Student: What chemical problem does this site on dihydroneopterin aldolase from Nostocales pose?

Tutor: It mixes oily and aromatic side chains with many acidic ones, along strands whose backbones need hydrogen-bond partners. A binder has to cover the greasy parts while accommodating the charges beside them.

Student: The target sequence is MLDFGIVSFLPNIIIFSNFTKEYLQETKSQPKVEINAELREMTEDFDFQLENYTIFHHGFTHNININVQYQYVKGIENGQYPDFLKLEQDIKQFLVNYPNETDFWEIINKELAKMLLVKYPQLSSITLKIHVQPDVKVTRPRSSTVTLTRYQQ

The starting minibinder, with 71 residues, is MSDTESLIVRFDNPDSPVVEIEFEVVTDDDDGDIGTATIRFDRRDGTILTYRYRGRGVSMEEALRYLPPVQ

In silico complex, binder last:
Amino acid sequence: MLDFGIVSFLPNIIIFSNFTKEYLQETKSQPKVEINAELREMTEDFDFQLENYTIFHHGFTHNININVQYQYVKGIENGQYPDFLKLEQDIKQFLVNYPNETDFWEIINKELAKMLLVKYPQLSSITLKIHVQPDVKVTRPRSSTVTLTRYQQ
Amino acid sequence: MSDTESLIVRFDNPDSPVVEIEFEVVTDDDDGDIGTATIRFDRRDGTILTYRYRGRGVSMEEALRYLPPVQ
């Protein structure tokens, strides 16, 4: 078993990358033909989940989990692939800045899904599930699932 | 029967917003070009971000592109 140790050369930098990056670059640079074909068919199922996220709403702090699934429009091209870290930041920013403190989670979820689908035209659909953990005020979990689909000819 | 590869990367710097990243790649034995990658970010603020994707050309080598850049 090879031991892939983590080597810290600088206080905030991981030096593991020299070994891994050299291996990746050598393998990745070989087959030109397969790279283009693979990118076109690469992702049919995309999802990510954010757990243990805290947000203030209804006058209290809530712990929520967010599950995000999305599909691409047909014929998506290289470079149109959304960055899931950017999607996460957009979700967090939307929730933090959400203006109506009295809206139900179902309403917030629907508006979030609308915003994401407008911002990311390369998505043909998005499914958002917001799961709110029990807290002092509400002792049972609540969840909302919204799917929005873009229709195209 | 599928093949599974796993790798854990830990960040030693206490100022890093990411504590640990776990990579898991499962390759489909029926179609060896198709793989599923699962990448889990454990963050210092206590959030956990898990990203999963599936497609042709998915491998550990490809998934490692999601490592944060080294400065």

How do they meet?

Tutor: The binder's fourth strand pairs with the target's strand from Asp45 to Glu51, while its first strand lies near target Phe16. All structures and effects on binding here are computed predictions, not laboratory measurements.

Student: What happens on mutating binder Tyr51 to Asp?

Tutor: The modelled interaction gets weaker. The tyrosine packs against target Phe46, Phe48 and Phe84. Aspartate keeps only Phe46 and sits near the like charge of target Glu44, in a different pose. Lost aromatic packing is a likely cause, perhaps with repulsion added.

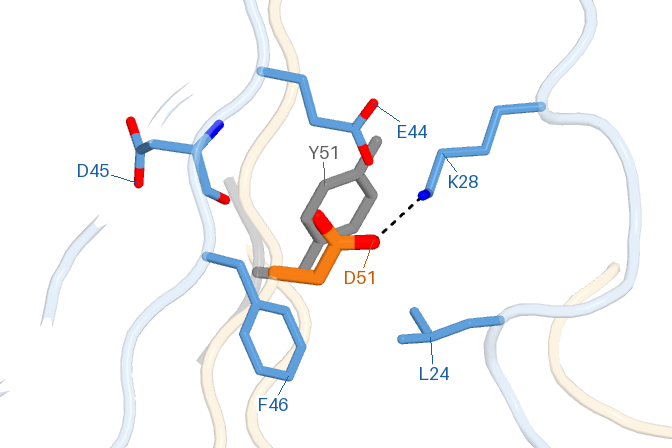
Tyr51 to Asp near target Glu44 and Phe46, with the old side chain gray, the new one orange and target residues blue. These views use one predicted model apiece and draw its polar contacts as dashes; the text follows the consensus of the predictions, so the two can differ.

Student: And Arg10 to Phe, in the first strand?

Tutor: This strengthens the modelled interaction, and the design becomes the current lead. Arginine only grazes target Ile14, whereas phenylalanine makes a backbone hydrogen bond with target Phe16. The pose shifts: binder Leu49 gains target Leu50, and binder Arg56 loses its salt bridge to target Glu41. An aromatic residue may settle the strand better on this oily stretch.

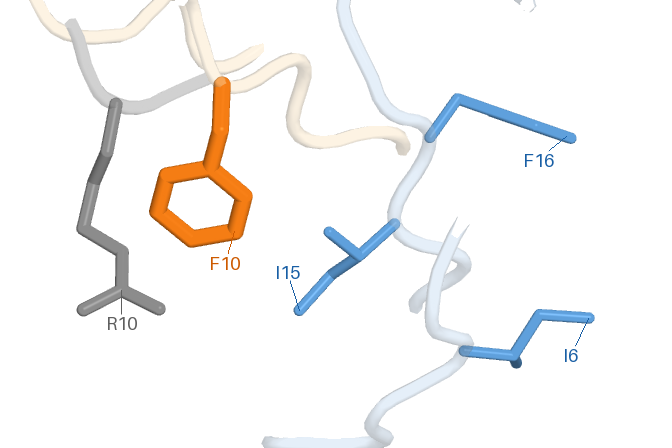
Arg10 to Phe, with target Ile6, Ile15 and Phe16.

Student: Keeping Phe10, what about Ser6 to Thr?

Tutor: The modelled interaction becomes much weaker. The pose shifts, but neither residue touches this target consistently, so the contacts do not explain the loss.

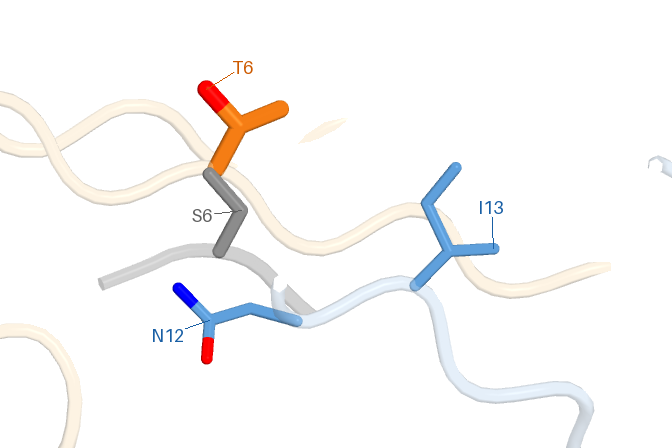
Ser6 to Thr, with target Asn12 and Ile13.

Student: What does Tyr53 to Arg do in the fourth strand?

Tutor: It gives a stronger modelled interaction, so the current lead now carries Phe10 and Arg53. Tyrosine packs on target Phe46. Arginine preserves that contact and adds a salt bridge to target Glu44, probably because its long chain can lie against a ring while its positive tip meets an acid.

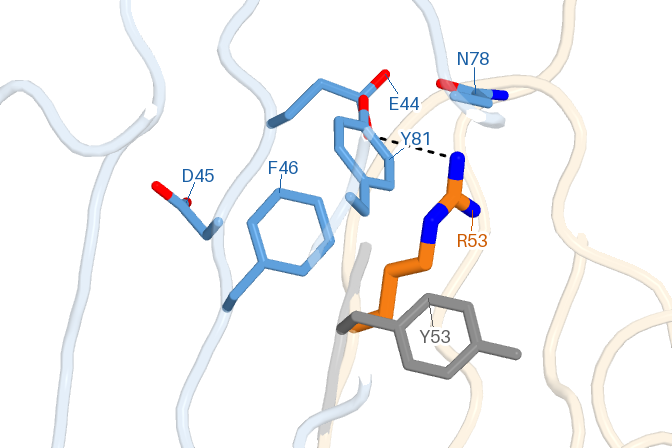
Tyr53 to Arg, overlaid near target Glu44, Asp45 and Phe46.

Student: How does Asn13 to Asp compare with that lead?

Tutor: The modelled interaction is about the same, and Asn13 stays. This loop residue rests against target Asn12, while aspartate has no lasting contact, which suggests the contact contributes little.

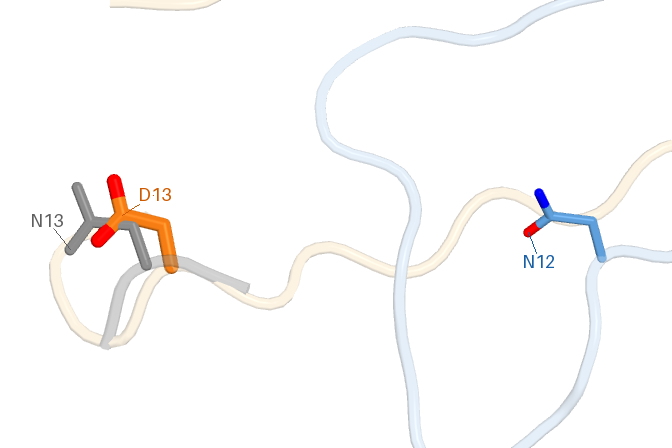
Asn13 to Asp, with target Asn12.

Student: And its neighbour, Asp12 to Leu?

Tutor: That weakens the modelled interaction. Aspartate packs on target Asn12 and pairs with its backbone, and leucine does neither. As the pose shifts, binder Thr47 loses target Leu50, though binder Tyr66 gains target Leu85. Aspartate may favor the loop shape that the backbone bond needs.

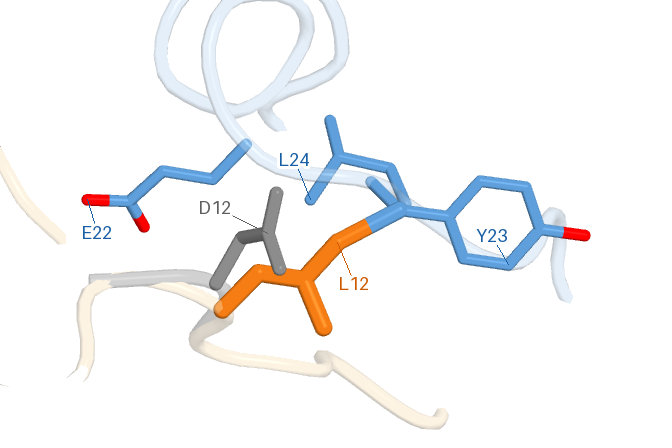
Asp12 to Leu, overlaid near target Glu22, Tyr23 and Leu24.

Student: What comes of Val9 to Ile?

Tutor: There is little change in the modelled interaction, so valine remains. It packs on target Ile15, whereas isoleucine merely brushes target Ile13, Ile14 and Ile15. The extra carbon seems to find nothing useful to fill.

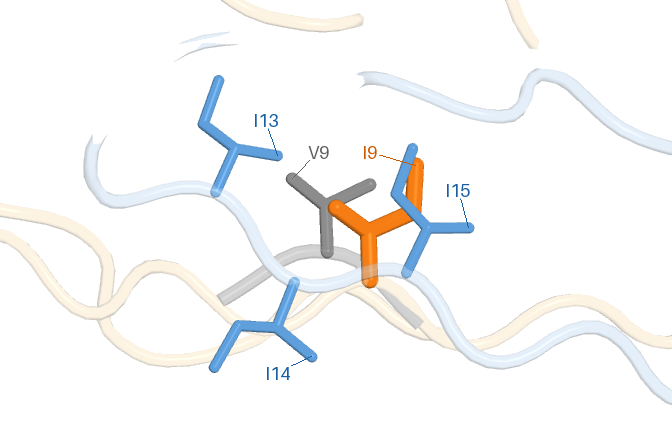
Val9 to Ile, with target Ile13, Ile14 and Ile15.

Student: And Asp3 to Glu, early in that strand?

Tutor: The modelled interaction holds level, and the lead keeps aspartate. Both acids lie against target Lys21 and form a salt bridge with it. A flexible lysine can presumably accommodate either length.

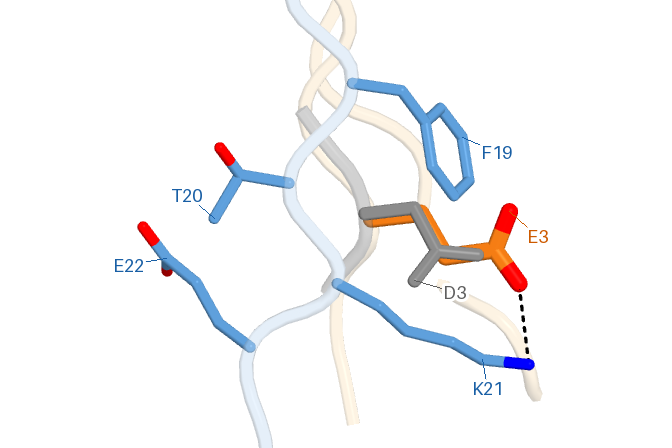
Asp3 to Glu, with target Phe19, Thr20, Lys21 and Glu22.

Student: Back in the fourth strand, what about Leu49 to Lys?

Tutor: The modelled interaction weakens sharply. Leucine nestles among target Phe48, Leu50, Phe84 and Glu88. Lysine holds none of these, and the binder adopts another pose. Despite the nearby glutamate, this mostly oily hollow seems a poor home for a charge.

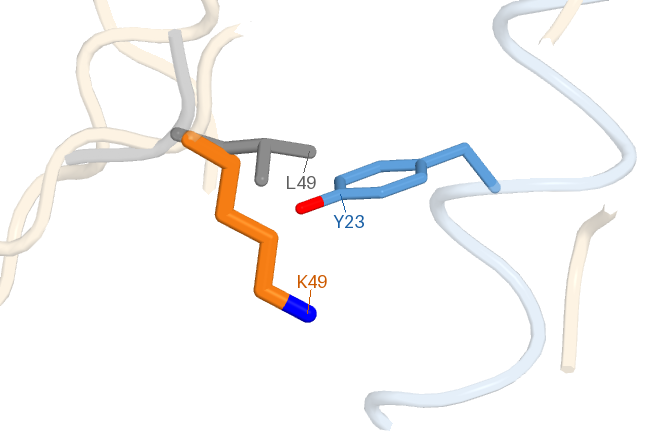
Leu49 to Lys, overlaid near target Tyr23.

Student: What about Gly46 to Leu?

Tutor: A far weaker modelled interaction results. Glycine's backbone hydrogen-bonds to target Asn52, but with leucine the binder cannot be placed reliably. Glycine may allow a backbone shape or close approach that leucine cannot, though that is only an inference.

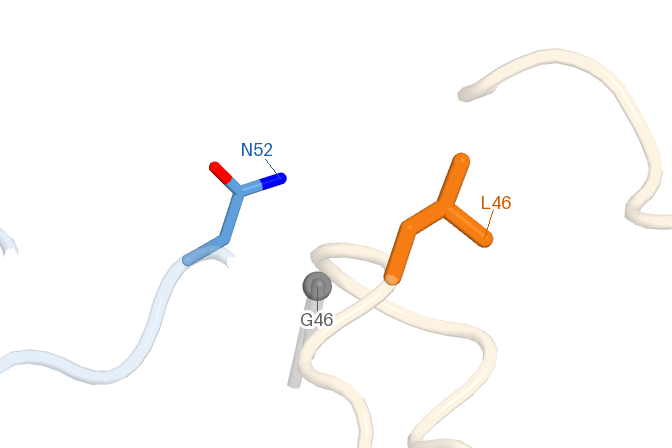
Gly46 to Leu, laid onto the earlier pose beside target Asn52.

Student: And Arg43 to Leu, in the third strand?

Tutor: The modelled interaction gets much weaker. Arginine forms a salt bridge with target Glu88, although it is also near the positive target Lys92. Leucine just skims Lys92, and binder Tyr66 picks up target Leu85. The bridge appears to be worth more than relief from the like charge.

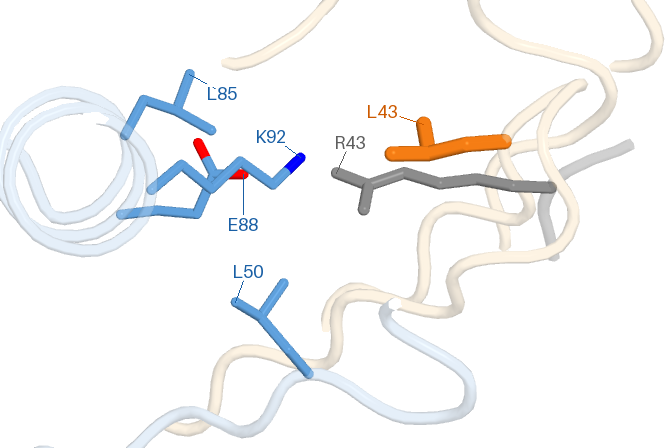
Arg43 to Leu, with target Leu50, Leu85, Glu88 and Lys92.

Student: How does Thr50 to Leu fare?

Tutor: It greatly weakens the modelled interaction. Threonine pairs backbone to backbone with target Gln49, while the leucine design has no dependable pose. Threonine's branching near the backbone favors strands and may support the pairing, but the contacts cannot settle the cause.

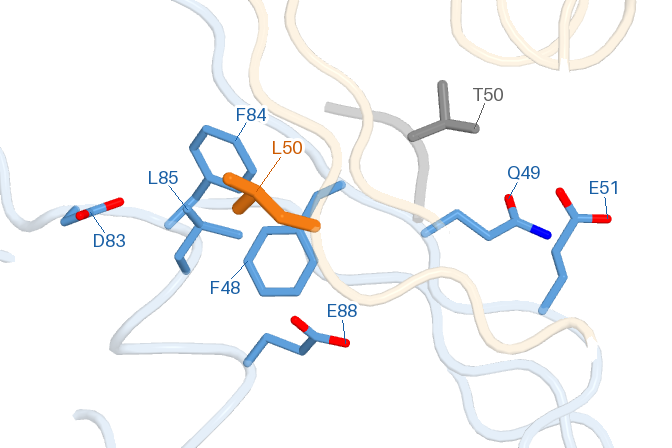
Thr50 to Leu, laid onto the earlier pose near target Phe48, Gln49 and Glu51.

Student: What happens with Tyr51 to His?

Tutor: The modelled interaction comes out weaker. Histidine retains target Phe48 and Phe84 and adds a hydrogen bond to target Tyr70, but loses target Phe46. Like aspartate, it covers only part of the phenylalanine cluster, suggesting that tyrosine's larger ring matters.

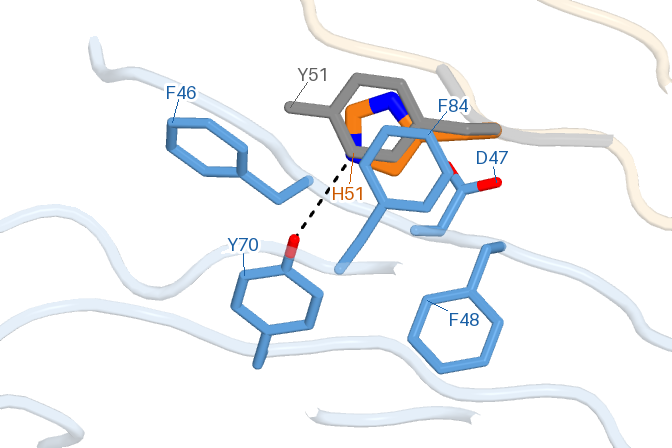
Tyr51 to His, overlaid near target Phe46, Phe48, Tyr70 and Phe84.

Student: And Tyr66 to Phe, in the binder's helix?

Tutor: The modelled interaction is essentially unchanged, and Tyr66 is retained. Either ring packs on target Phe84, so the hydroxyl looks dispensable.

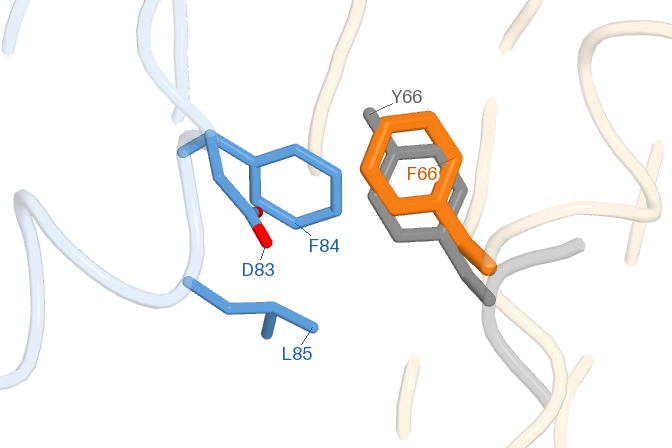
Tyr66 to Phe, with target Asp83, Phe84 and Leu85.

Student: What about Ile48 to Val?

Tutor: It makes no real difference to the modelled interaction, so isoleucine stays. Both residues suit a strand, and both make the same backbone hydrogen bond with target Glu51.

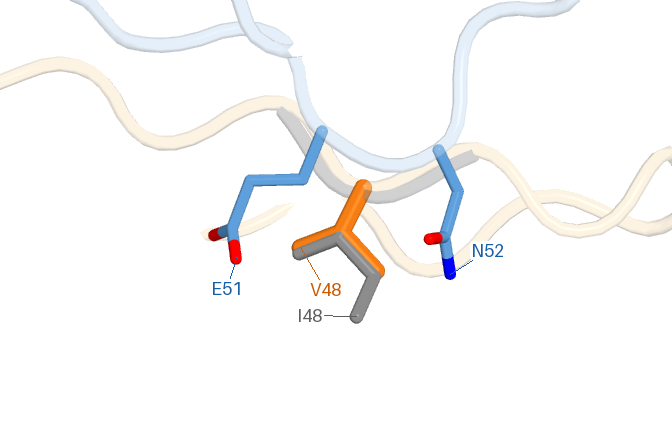
Ile48 to Val, with target Glu51 and Asn52.

Student: And Asn13 to His?

Tutor: The modelled interaction stays about level, leaving the lead as it is. Histidine touches target Asn12 as asparagine does. Together with the aspartate design, this points to a tolerant position.

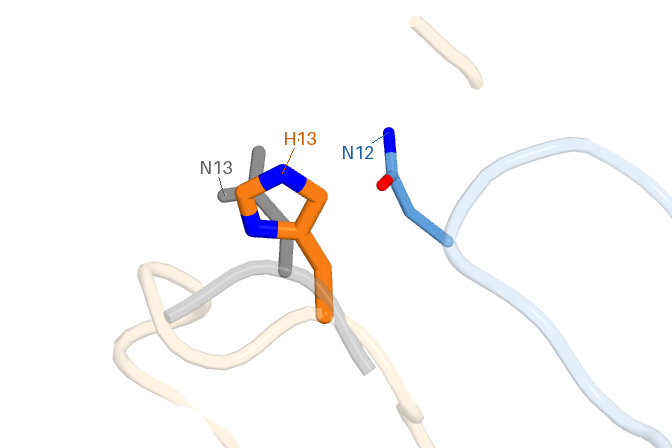
Asn13 to His, with target Asn12.

Student: What does Ser6 to His do?

Tutor: It leaves the modelled interaction much as before, and serine is kept. In the current lead, serine has a backbone hydrogen bond with target Asn18, which histidine only grazes. Threonine goes into an earlier lead lacking that bond, so the two mutations yield no simple rule about size.

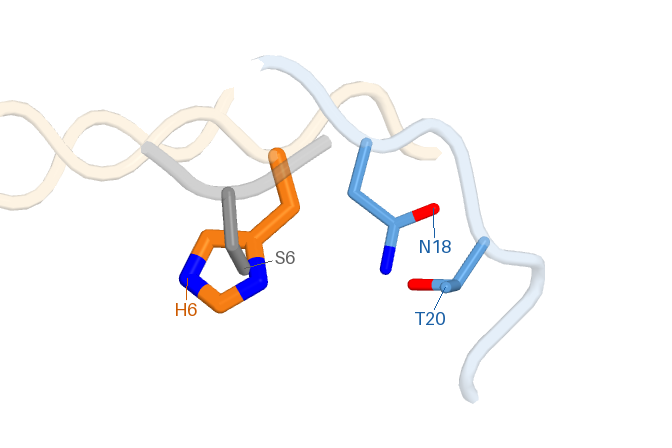
Ser6 to His, with target Asn18 and Thr20.

Student: And Arg43 to Tyr?

Tutor: The modelled interaction is weaker. Tyrosine gives up the salt bridge to target Glu88 and finds no stable partner, while binder Tyr66 again gains target Leu85. Both uncharged replacements lose ground, which supports a role for the positive charge.

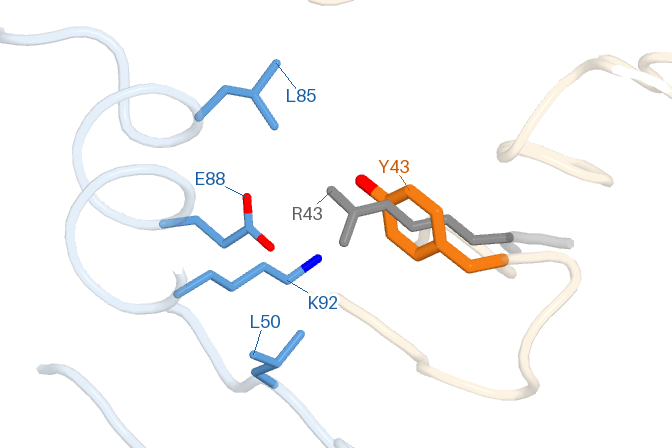
Arg43 to Tyr, with target Leu50, Leu85, Glu88 and Lys92.

Student: Which design is best overall?

Tutor: The one combining Arg10 to Phe with Tyr53 to Arg. Its modelled interaction is far stronger than the starting design's, and its interface is predicted with confidence. Its first strand pairs along the target from Ile14 to Thr20, with binder Phe10 now bonded to the backbone of target Ile14 and packed on Ile14 and Phe16.

Its sequence is MSDTESLIVFFDNPDSPVVEIEFEVVTDDDDGDIGTATIRFDRRDGTILTYRRRGRGVSMEEALRYLPPVQ

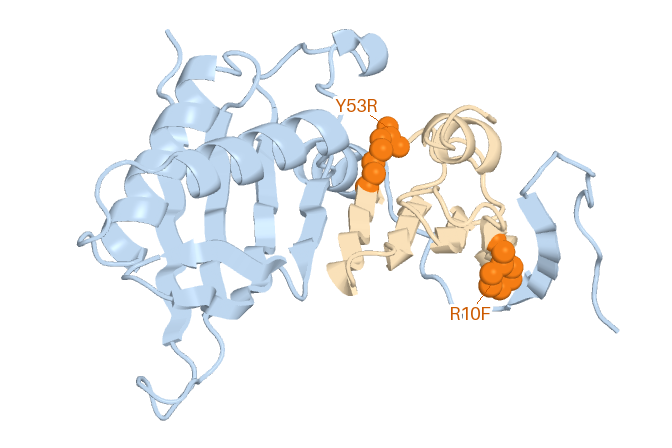
The final complex, with the target pale blue, the binder pale orange and side chains that differ from the start as orange spheres.

Student: So what does this target want from a binder?

Tutor: The predictions favor backbone pairing through the binder's first and fourth strands, with side chains matched to each patch. Oily surfaces call for binder Leu49 against target Phe48, Leu50 and Phe84, a large ring at binder position 51 spanning the phenylalanine cluster, and binder Phe10 over target Ile14 and Phe16. The neighbouring target acids, Glu88 and Glu44, favor arginines at binder positions 43 and 53.

Binder positions 3, 9, 13, 48 and 66 accept the modest changes tried, without predicted gain. The predictions argue against a charge at binder position 49, smaller polar residues at 51, uncharged residues at 43, and possibly threonine at 6. They also disfavor leucine in place of binder Asp12, Gly46 or Thr50, where backbone hydrogen bonds hold the target.